# Design review: a minibinder against Peptidase P60

Target, Peptidase P60 from Hyphomicrobiales (possibly one domain of it): MTHHQSEKIGVPQIIEEAMSWQGTPYKHQASCKGAGCDCLGLIRGVYRCFWAEPELPPSYSPDWADAGGEETFANAANRYLQPIEIEHLQAGNVMLFRYRANHPAKHAGILINADRFLHAQHGSGVVLVSLNDWWRRHIAYAFSFPLSLR
Starting binder, a 65-residue minibinder: NKELYKITLELFDEALEKAKSDEEREDIVSFKEFFIYDIPPDGGEGTEKIYKEIIETLEKILKRQ

This is the structural model for those sequences.
Amino acid sequence: MTHHQSEKIGVPQIIEEAMSWQGTPYKHQASCKGAGCDCLGLIRGVYRCFWAEPELPPSYSPDWADAGGEETFANAANRYLQPIEIEHLQAGNVMLFRYRANHPAKHAGILINADRFLHAQHGSGVVLVSLNDWWRRHIAYAFSFPLSLR
Amino acid sequence: NKELYKITLELFDEALEKAKSDEEREDIVSFKEFFIYDIPPDGGEGTEKIYKEIIETLEKILKRQ
Repeated sequence: MTHHQSEKIGVPQIIEEAMSWQGTPYKHQASCKGAGCDCLGLIRGVYRCFWAEPELPPSYSPDWADAGGEETFANAANRYLQPIEIEHLQAGNVMLFRYRANHPAKHAGILINADRFLHAQHGSGVVLVSLNDWWRRHIAYAFSFPLSLR
Repeated sequence: NKELYKITLELFDEALEKAKSDEEREDIVSFKEFFIYDIPPDGGEGTEKIYKEIIETLEKILKRQ
């Protein structure tokens, strides 16, 4: 066994792993560091590094604009992560975003620090961006990785 | 969808040009990046609907500027 590092999973380990995905190209429903992932695939990849994945989530549409669609992203996040109040967001937490109340949340990112988050953008891949007022007011759900389950 | 996309980009550029503060400009930049990178272009009827919603929002922003 190499060290106690795998038994002490905290926020720094989550952030270090998440940042190692930076530059991964976008690919729908993929979760392969360096080769391709979508926004849920980024979260799944970080999760898989430290925890055994639950059974595979159902297929989901790439259509972010599908008004009235099912909350497939929030449902998937609930299988992997622990819901938290948005007011309690901290570094290492996951955010889901929606454009308006009548849209499902179809975008996800990992909060790296108070000002920046990491997400997989269509066309750009995994990038680090500012969590400015626009992004903050579009947060629909917040989640924590299950650190207490180790 | 291409015509609405082009109109939307023109409205974003106008709103950025007329922004009254760095904070407003940064807000509009984030909104434009969402439009470009986070709405897949092949979304069908849903994409057209959200483009129209975004156009409405930009028109309101331009009116307030």

Nothing here was measured: the structures are computed, and the effect of each mutation is inferred from how confident a structure prediction model is in the interface.

## The site

The starting binder meets the target mainly through its second and third helices. On helix 2, F31 and F34 pack against target Y99 and W134, while S30 hydrogen-bonds target N132 and also packs on W134. D27 packs on W134 and pairs with target R137 in a salt bridge; E23 sits near target D133, a like charge. Further along, Y37 lies on target Q121 and D38 on target H107. The loop that follows places P40 against target W64 and P41 against target H122. On helix 3, I50 packs on target A65, Y99 and H103, I54 packs on Y99, and E53 and T57 hydrogen-bond around Y99, R100 and H103.

In each trial, mutations are made together on the incumbent, the best design so far.

## Trial 1: P40->R/I50->V

P40, in the loop, packs on target W64. I50, on helix 3, packs on A65, Y99 and H103. The first mutation brings in a long, charged chain; the second trims a nonpolar one.

The variant ranks lower, and the incumbent stays. The model no longer settles on a trustworthy placement, so there are no new contacts to explain the drop or to divide it between the two mutations.

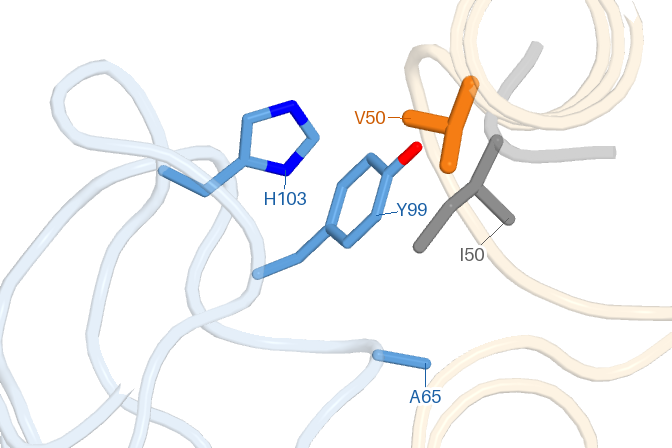
Close-up of I50->V with target A65, Y99 and H103; the old side chain is gray, the new one orange and the target's residues blue. The close-ups each come from a single predicted structure, whose polar contacts are dashed; some don't hold up in repeat predictions, and the text doesn't count them.

## Trial 2: E26->K/S30->F/F34->H

All three sit on helix 2. E26 makes only marginal contact with target N132, S30 hydrogen-bonds N132 and packs on W134, and F34 packs on Y99 and W134.

This variant ranks far lower and is dropped. Its placement is uncertain, so new contacts cannot be read. One plausible factor is that histidine offers a smaller, more polar ring than phenylalanine beside Y99 and W134, though the other two mutations may matter as much.

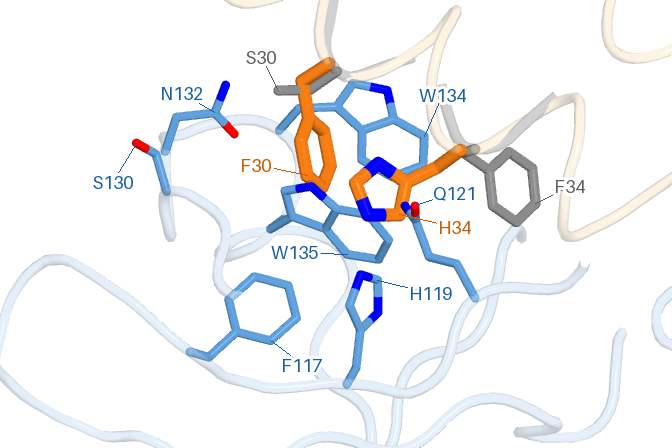
S30->F and F34->H, with the variant laid onto the earlier design's pose, near target N132, W134 and W135.

## Trial 3: P41->T/G46->I/I54->K

P41 packs on target H122 from the loop. G46, at the start of helix 3, just grazes D63 and A65, and I54 packs on Y99.

Again the ranking falls far below the incumbent, which is retained. The binder has no dependable modelled position. Lysine puts a charge where a nonpolar chain met Y99, which may contribute, but the trial does not isolate it.

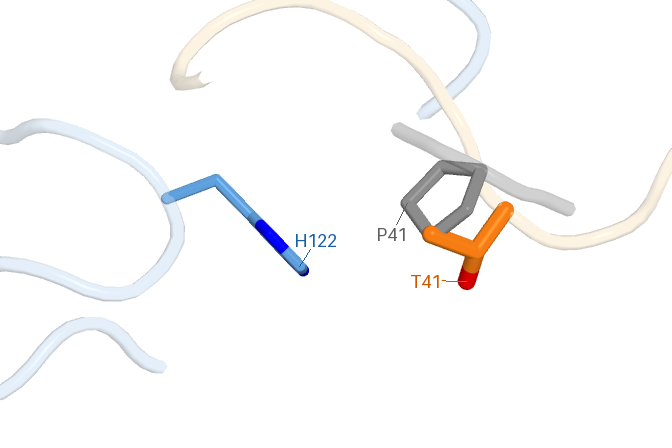
P41->T, with the variant laid onto the earlier design's pose, beside target H122.

## Trial 4: D38->V/G46->F

D38, near the end of helix 2, packs on target H107. G46 has only slight contact with D63 and A65.

The pair ranks far higher and becomes the new incumbent. V38 now packs on W64, H107 and W135, and F46 packs on W64 and A65. The likely reason is that two nonpolar side chains replace a charged one and a bare glycine next to largely nonpolar surface. Their separate shares are unknown.

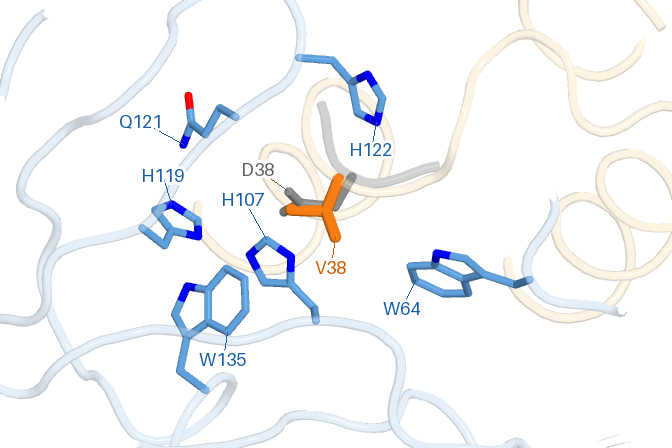
Close-up of D38->V with target W64, H107 and W135 among the residues drawn.

## Trial 5: D27->L/F34->M/D42->M

D27 packs on W134 and forms a salt bridge with R137. In the new incumbent, F34 packs on W64, Y99, W134 and W135. D42, in the loop, has no lasting contact with the target.

The variant ranks far lower, leaving the incumbent in place, and the model gives no reliable pose. Methionine lacks the aromatic ring that F34 sets among these target aromatics, a possible cause that cannot be separated from the other changes.

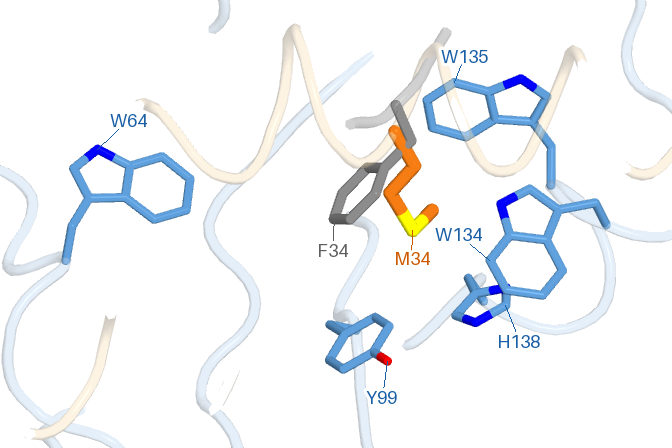
Close-up of F34->M with target W64, Y99, W134 and W135.

## Trial 6: F34->L/E53->V/I54->W

F34 has the same four aromatic neighbors. E53, on helix 3, hydrogen-bonds R100 through its backbone, packs on that residue, and hydrogen-bonds H103. I54 packs on Y99.

It ranks far lower, so nothing is carried forward. With the placement unresolved, the contacts say little. Valine's side chain cannot hydrogen-bond H103 as glutamate does, which is perhaps part of the loss.

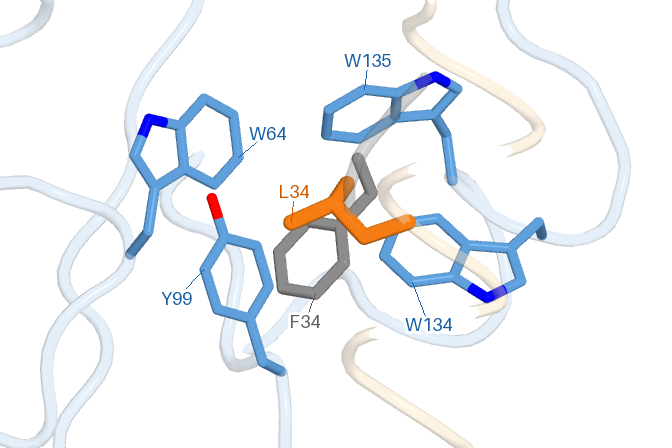
Close-up of F34->L with target W64, Y99, W134 and W135.

## Trial 7: S30->Y/F31->M/I50->V

S30 hydrogen-bonds N132 and packs on W134; F31 packs on Y99 and W134; I50 now packs on W64.

The incumbent holds, as this version ranks far lower and lacks a confident position. Tyrosine is much larger than serine and may crowd position 30, but the three mutations cannot be told apart.

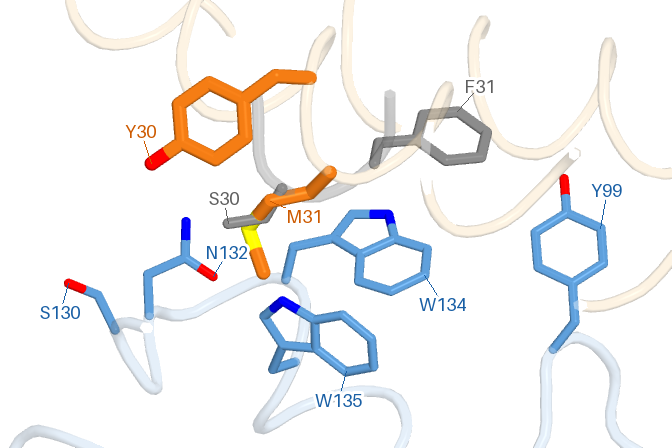
S30->Y and F31->M, with the variant laid onto the earlier design's pose, near target Y99, N132 and W134.

## Trial 8: E26->R/P40->T/F46->M

E26 is at the margin of N132, P40 packs on W64, and F46 packs on W64 and A65.

The result ranks lower, and the mutations are discarded. R26 and T40 find no steady partner on the target, and M46 comes only marginally near D63. Lost packing around W64 is the likely reason, with both P40 and F46 involved.

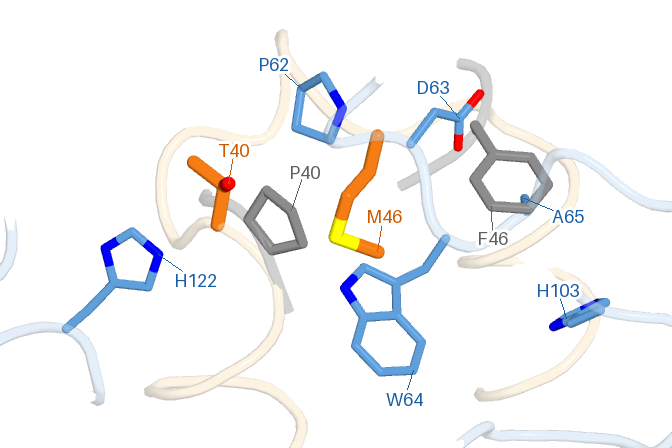
Close-up of F46->M and P40->T with target D63, W64 and A65 among the residues drawn.

## Trial 9: I39->V/I50->T

Both isoleucines, I39 in the loop and I50 on helix 3, pack on W64.

This smaller, more polar pairing ranks far lower, and the incumbent remains. The pose shifts. V39 makes only faint contact with W64 and H122, while T50 hydrogen-bonds D63 and packs on A65. P40 gains packing on H122, E45 on P62 and F46 on D63, yet these do not rescue the ranking. The weakened hold on W64 may be why.

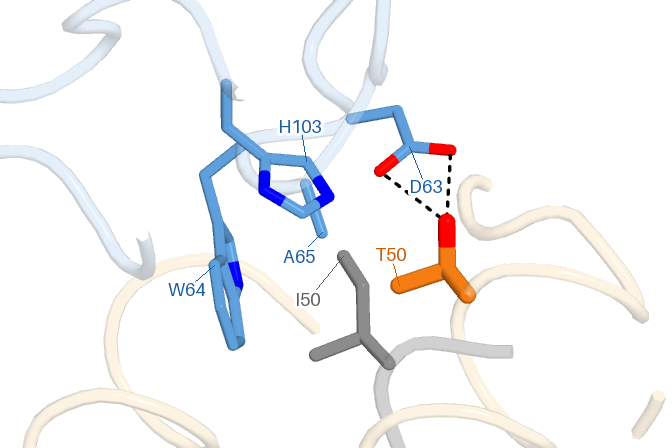
Close-up of I50->T with target D63, W64, A65 and H103.

## Trial 10: E26->M/F34->K

E26 scarcely reaches N132, whereas F34 packs on W64, Y99, W134 and W135.

The ranking drops far below the incumbent, which carries on unchanged. No firm pose emerges. Replacing an aromatic ring with a charged, flexible chain probably suits this cluster poorly, though E26->M is not ruled out as a contributor.

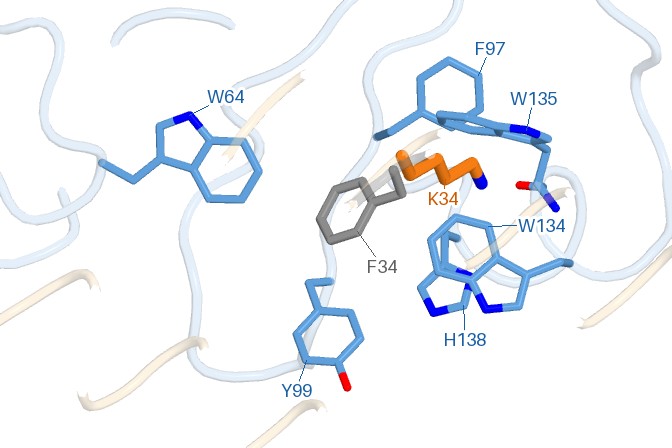
F34->K, with the variant laid onto the earlier design's pose, near target W64, Y99, W134 and W135.

## Trial 11: D27->V/F46->Y

D27 packs on W134 and salt-bridges R137. F46 packs on W64 and A65.

The variant ranks far lower and goes no further. V27 has only weak contact with W134, and Y46 instead hydrogen-bonds H103 and packs on P104. P41 loses H122, and E53 loses its backbone hydrogen bond to R100. The lost packing on W134 and W64 plausibly outweighs the new hydrogen bond.

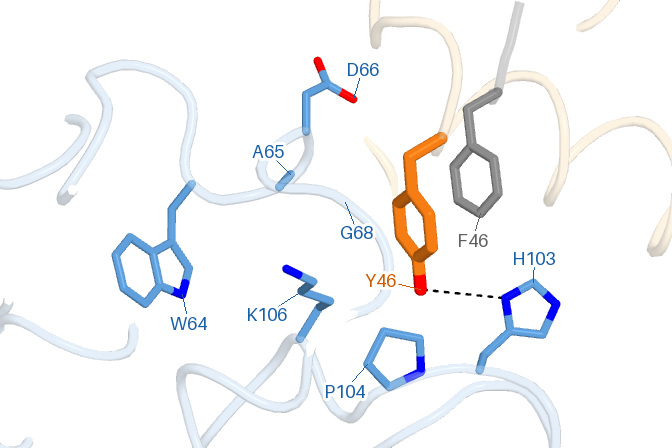
Close-up of F46->Y with target W64, A65, H103 and P104 among the residues drawn.

## Trial 12: F46->E/I50->V/E53->K

F46 packs on W64 and A65, and I50 on W64. E53 packs on R100, hydrogen-bonds it through the backbone, and hydrogen-bonds H103.

All three together rank far lower; the incumbent survives. The binder's position is not predicted with confidence. E53->K sets a positive charge near positively charged R100, one likely problem among several possible ones.

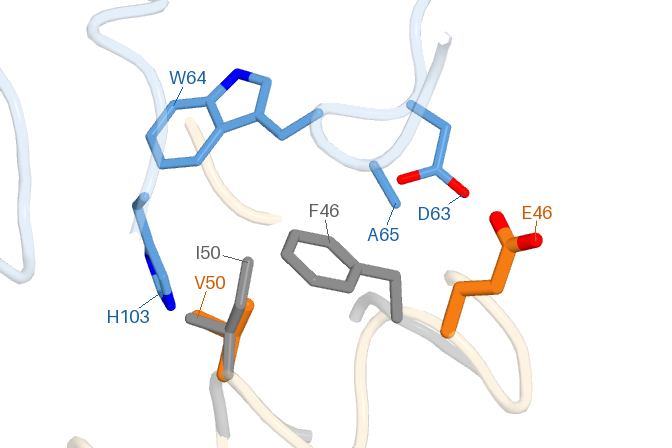
F46->E and I50->V, with the variant laid onto the earlier design's pose, near target D63, W64, A65 and H103.

## Trial 13: D27->L/S30->A/Y37->N

D27 has W134 and the R137 salt bridge; S30 has its N132 hydrogen bond and W134. Y37 packs on Q121 and shares a backbone-to-backbone hydrogen bond with H122.

The trio ranks higher and becomes the incumbent. The pose shifts: L27 packs on N132, D133 and W134, and A30 on W134 and W135. N37 packs on H107 and Q121, and its side chain hydrogen-bonds the backbone of H122. F34 also gains F97 and R98, while P41 loses H122 and E53 its backbone bond to R100. Neutral side chains that still pack on W134 may explain part of the gain, but no single mutation can claim it.

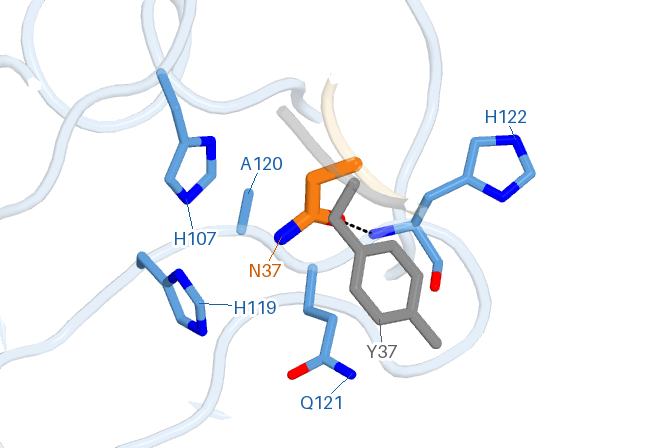
Y37->N, with the old binder laid onto the new pose, near target H107, A120, Q121 and H122.

## Trial 14: E33->N/F34->Y/P40->R

E33 packs on Q121. F34 packs on F97, R98, Y99, H107, W134 and W135. P40 no longer has a steady contact in the shifted pose.

This version ranks higher and replaces the incumbent. N33 still packs on Q121. Y34 keeps all of F34's packing and adds a hydrogen bond to the backbone of Y99, while R40 hydrogen-bonds H28. Keeping the ring while adding polar contacts is a likely reason, shared between positions 34 and 40.

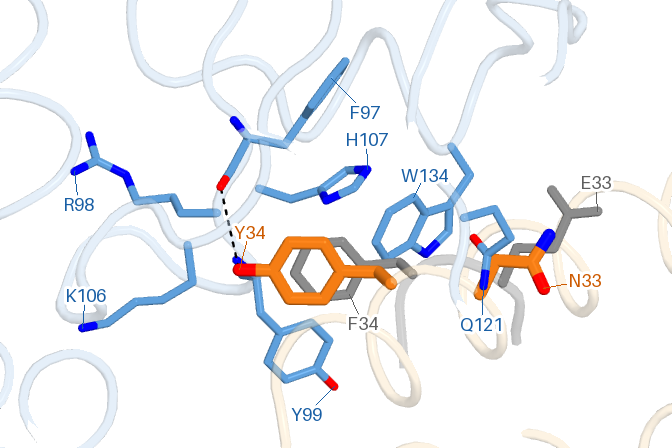
Close-up of F34->Y and E33->N with target F97, Y99, Q121 and W134 among the residues drawn.

## Trial 15: E26->D/L27->N/I54->M

E26 now hydrogen-bonds N132 through its backbone. L27 packs on N132, D133 and W134, and I54 on Y99.

The variant ranks far lower, so the incumbent stays. The binder adopts a different pose, in which D26 has no stable contact, N27 hydrogen-bonds S130 and M54 packs on W134. So broad a change prevents blaming any one mutation.

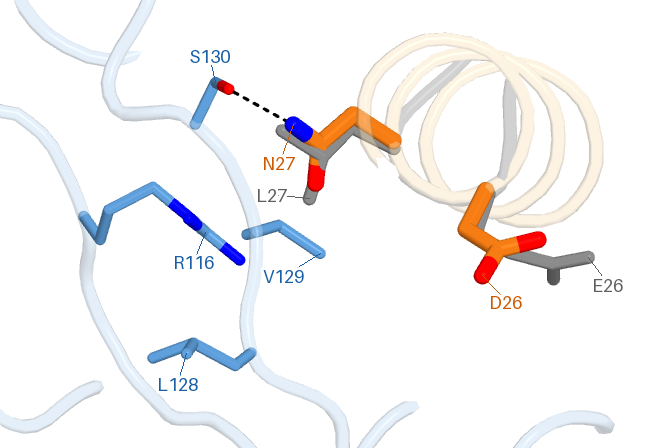
L27->N and E26->D, with the old binder laid onto the new pose, near target L128 and S130.

## Trial 16: E23->K/L27->N/I50->V

E23 lies near D133, like charge facing like. L27 packs on N132, D133 and W134, and I50 packs on H103.

The ranking is essentially unchanged, and the incumbent is kept. K23 forms a salt bridge with D133, as opposite charges allow. N27 packs on W134 and hydrogen-bonds its backbone, V50 still packs on H103, and R40 gains a salt bridge with D63. The contacts do not explain why these additions bring no predicted gain.

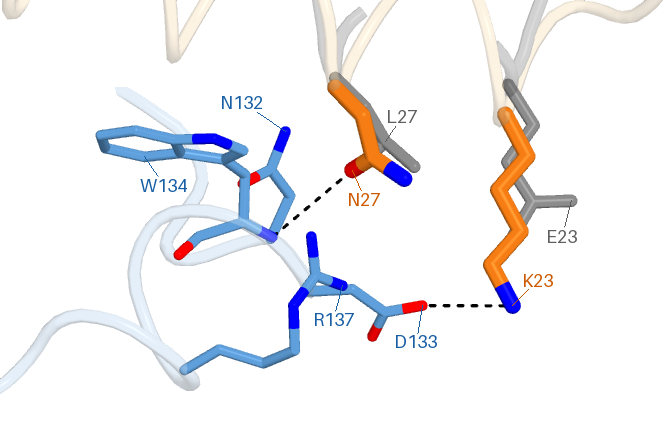
Close-up of L27->N and E23->K with target N132, D133, W134 and R137.

## Trial 17: E23->D/F31->M

E23 faces D133, and F31 packs on Y99 and W134.

The pair ranks far lower and is rejected. D23 has no steady contact, M31 still packs on both aromatics, and R40 gains packing on P62. The contact pattern does not account for so large a fall; methionine's missing aromatic ring is only a possible factor.

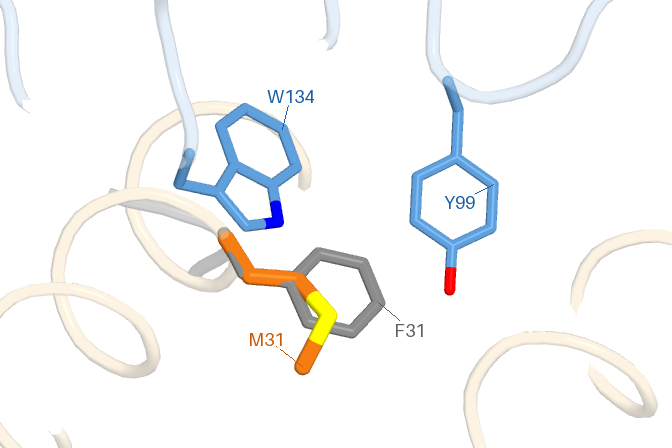
Close-up of F31->M with target Y99 and W134.

## Trial 18: N1->S/L27->N/T57->D

N1 has no steady contact. L27 packs on N132, D133 and W134, and T57 hydrogen-bonds Y99 and R100.

The outcome is level with the incumbent, which is not replaced. S1 remains without a steady contact, and N27 packs on W134 and hydrogen-bonds its backbone. D57 hydrogen-bonds Y99 and salt-bridges R100; E53 also salt-bridges R100. Y34, however, loses its hydrogen bond to the backbone of Y99. Gains and losses may offset each other.

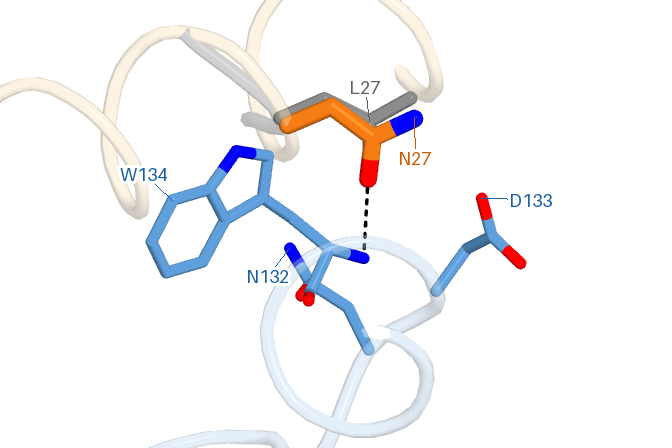
Close-up of L27->N with target N132, D133 and W134.

## The final design

The best design is the incumbent from trial 14. It carries D27->L/S30->A/E33->N/F34->Y/Y37->N/D38->V/P40->R/G46->F, ranks far higher than the start, and has a confidently predicted interface.

Final binder: NKELYKITLELFDEALEKAKSDEERELIVAFKNYFINVIRPDGGEFTEKIYKEIIETLEKILKRQ

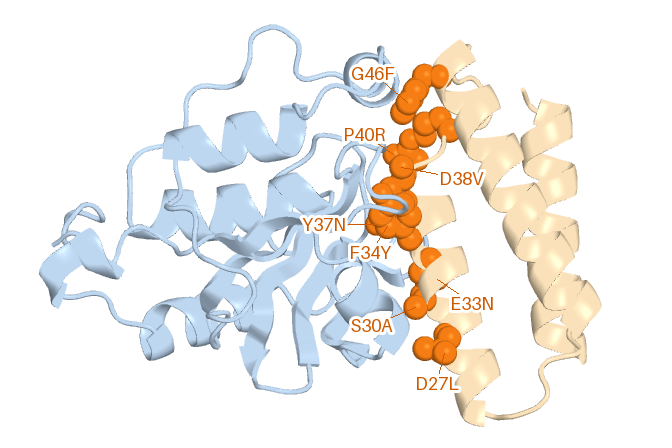
The whole final complex, with the target pale blue, the binder pale orange and the side chains that differ from the start shown as orange spheres.

## What this target wants from a binder

The predictions favor a helix that lays aromatic side chains against Y99 and W134. Position 34 is the center: phenylalanine and tyrosine both appear in leading designs, while histidine, methionine, leucine and lysine all appear in variants that rank far lower. Position 31 also favors phenylalanine, as both trials with methionine fall far. Every one of these trials includes other mutations, so the pattern is suggestive, not proven.

Near W134, position 30 seems to want a small side chain: serine and alanine occur in leading designs, phenylalanine and tyrosine only in much weaker ones. Position 27 accepts leucine, and asparagine keeps pace in two of its three trials. Asparagine at 37 looks useful for its hydrogen bonds around H107, Q121 and H122, though it was tested only alongside other changes.

On helix 3, position 46 favors phenylalanine over the methionine, tyrosine and glutamate tried in its place. Keep isoleucine at 54 and glutamate at 53, since every replacement came in a far weaker variant. Isoleucine is the safer choice at 50, although valine holds level in one late combination. Valine at 38 belongs to the large early gain, but was never tested apart from F46.

At the edges, context matters. Arginine at 40 appears in both a weaker and a stronger variant, and added salt bridges at 23 or 57 bring no predicted improvement. Avoid giving up aromatic packing for new polar contacts, avoid bulk at 30, and avoid reading a longer list of contacts as proof of a better binder.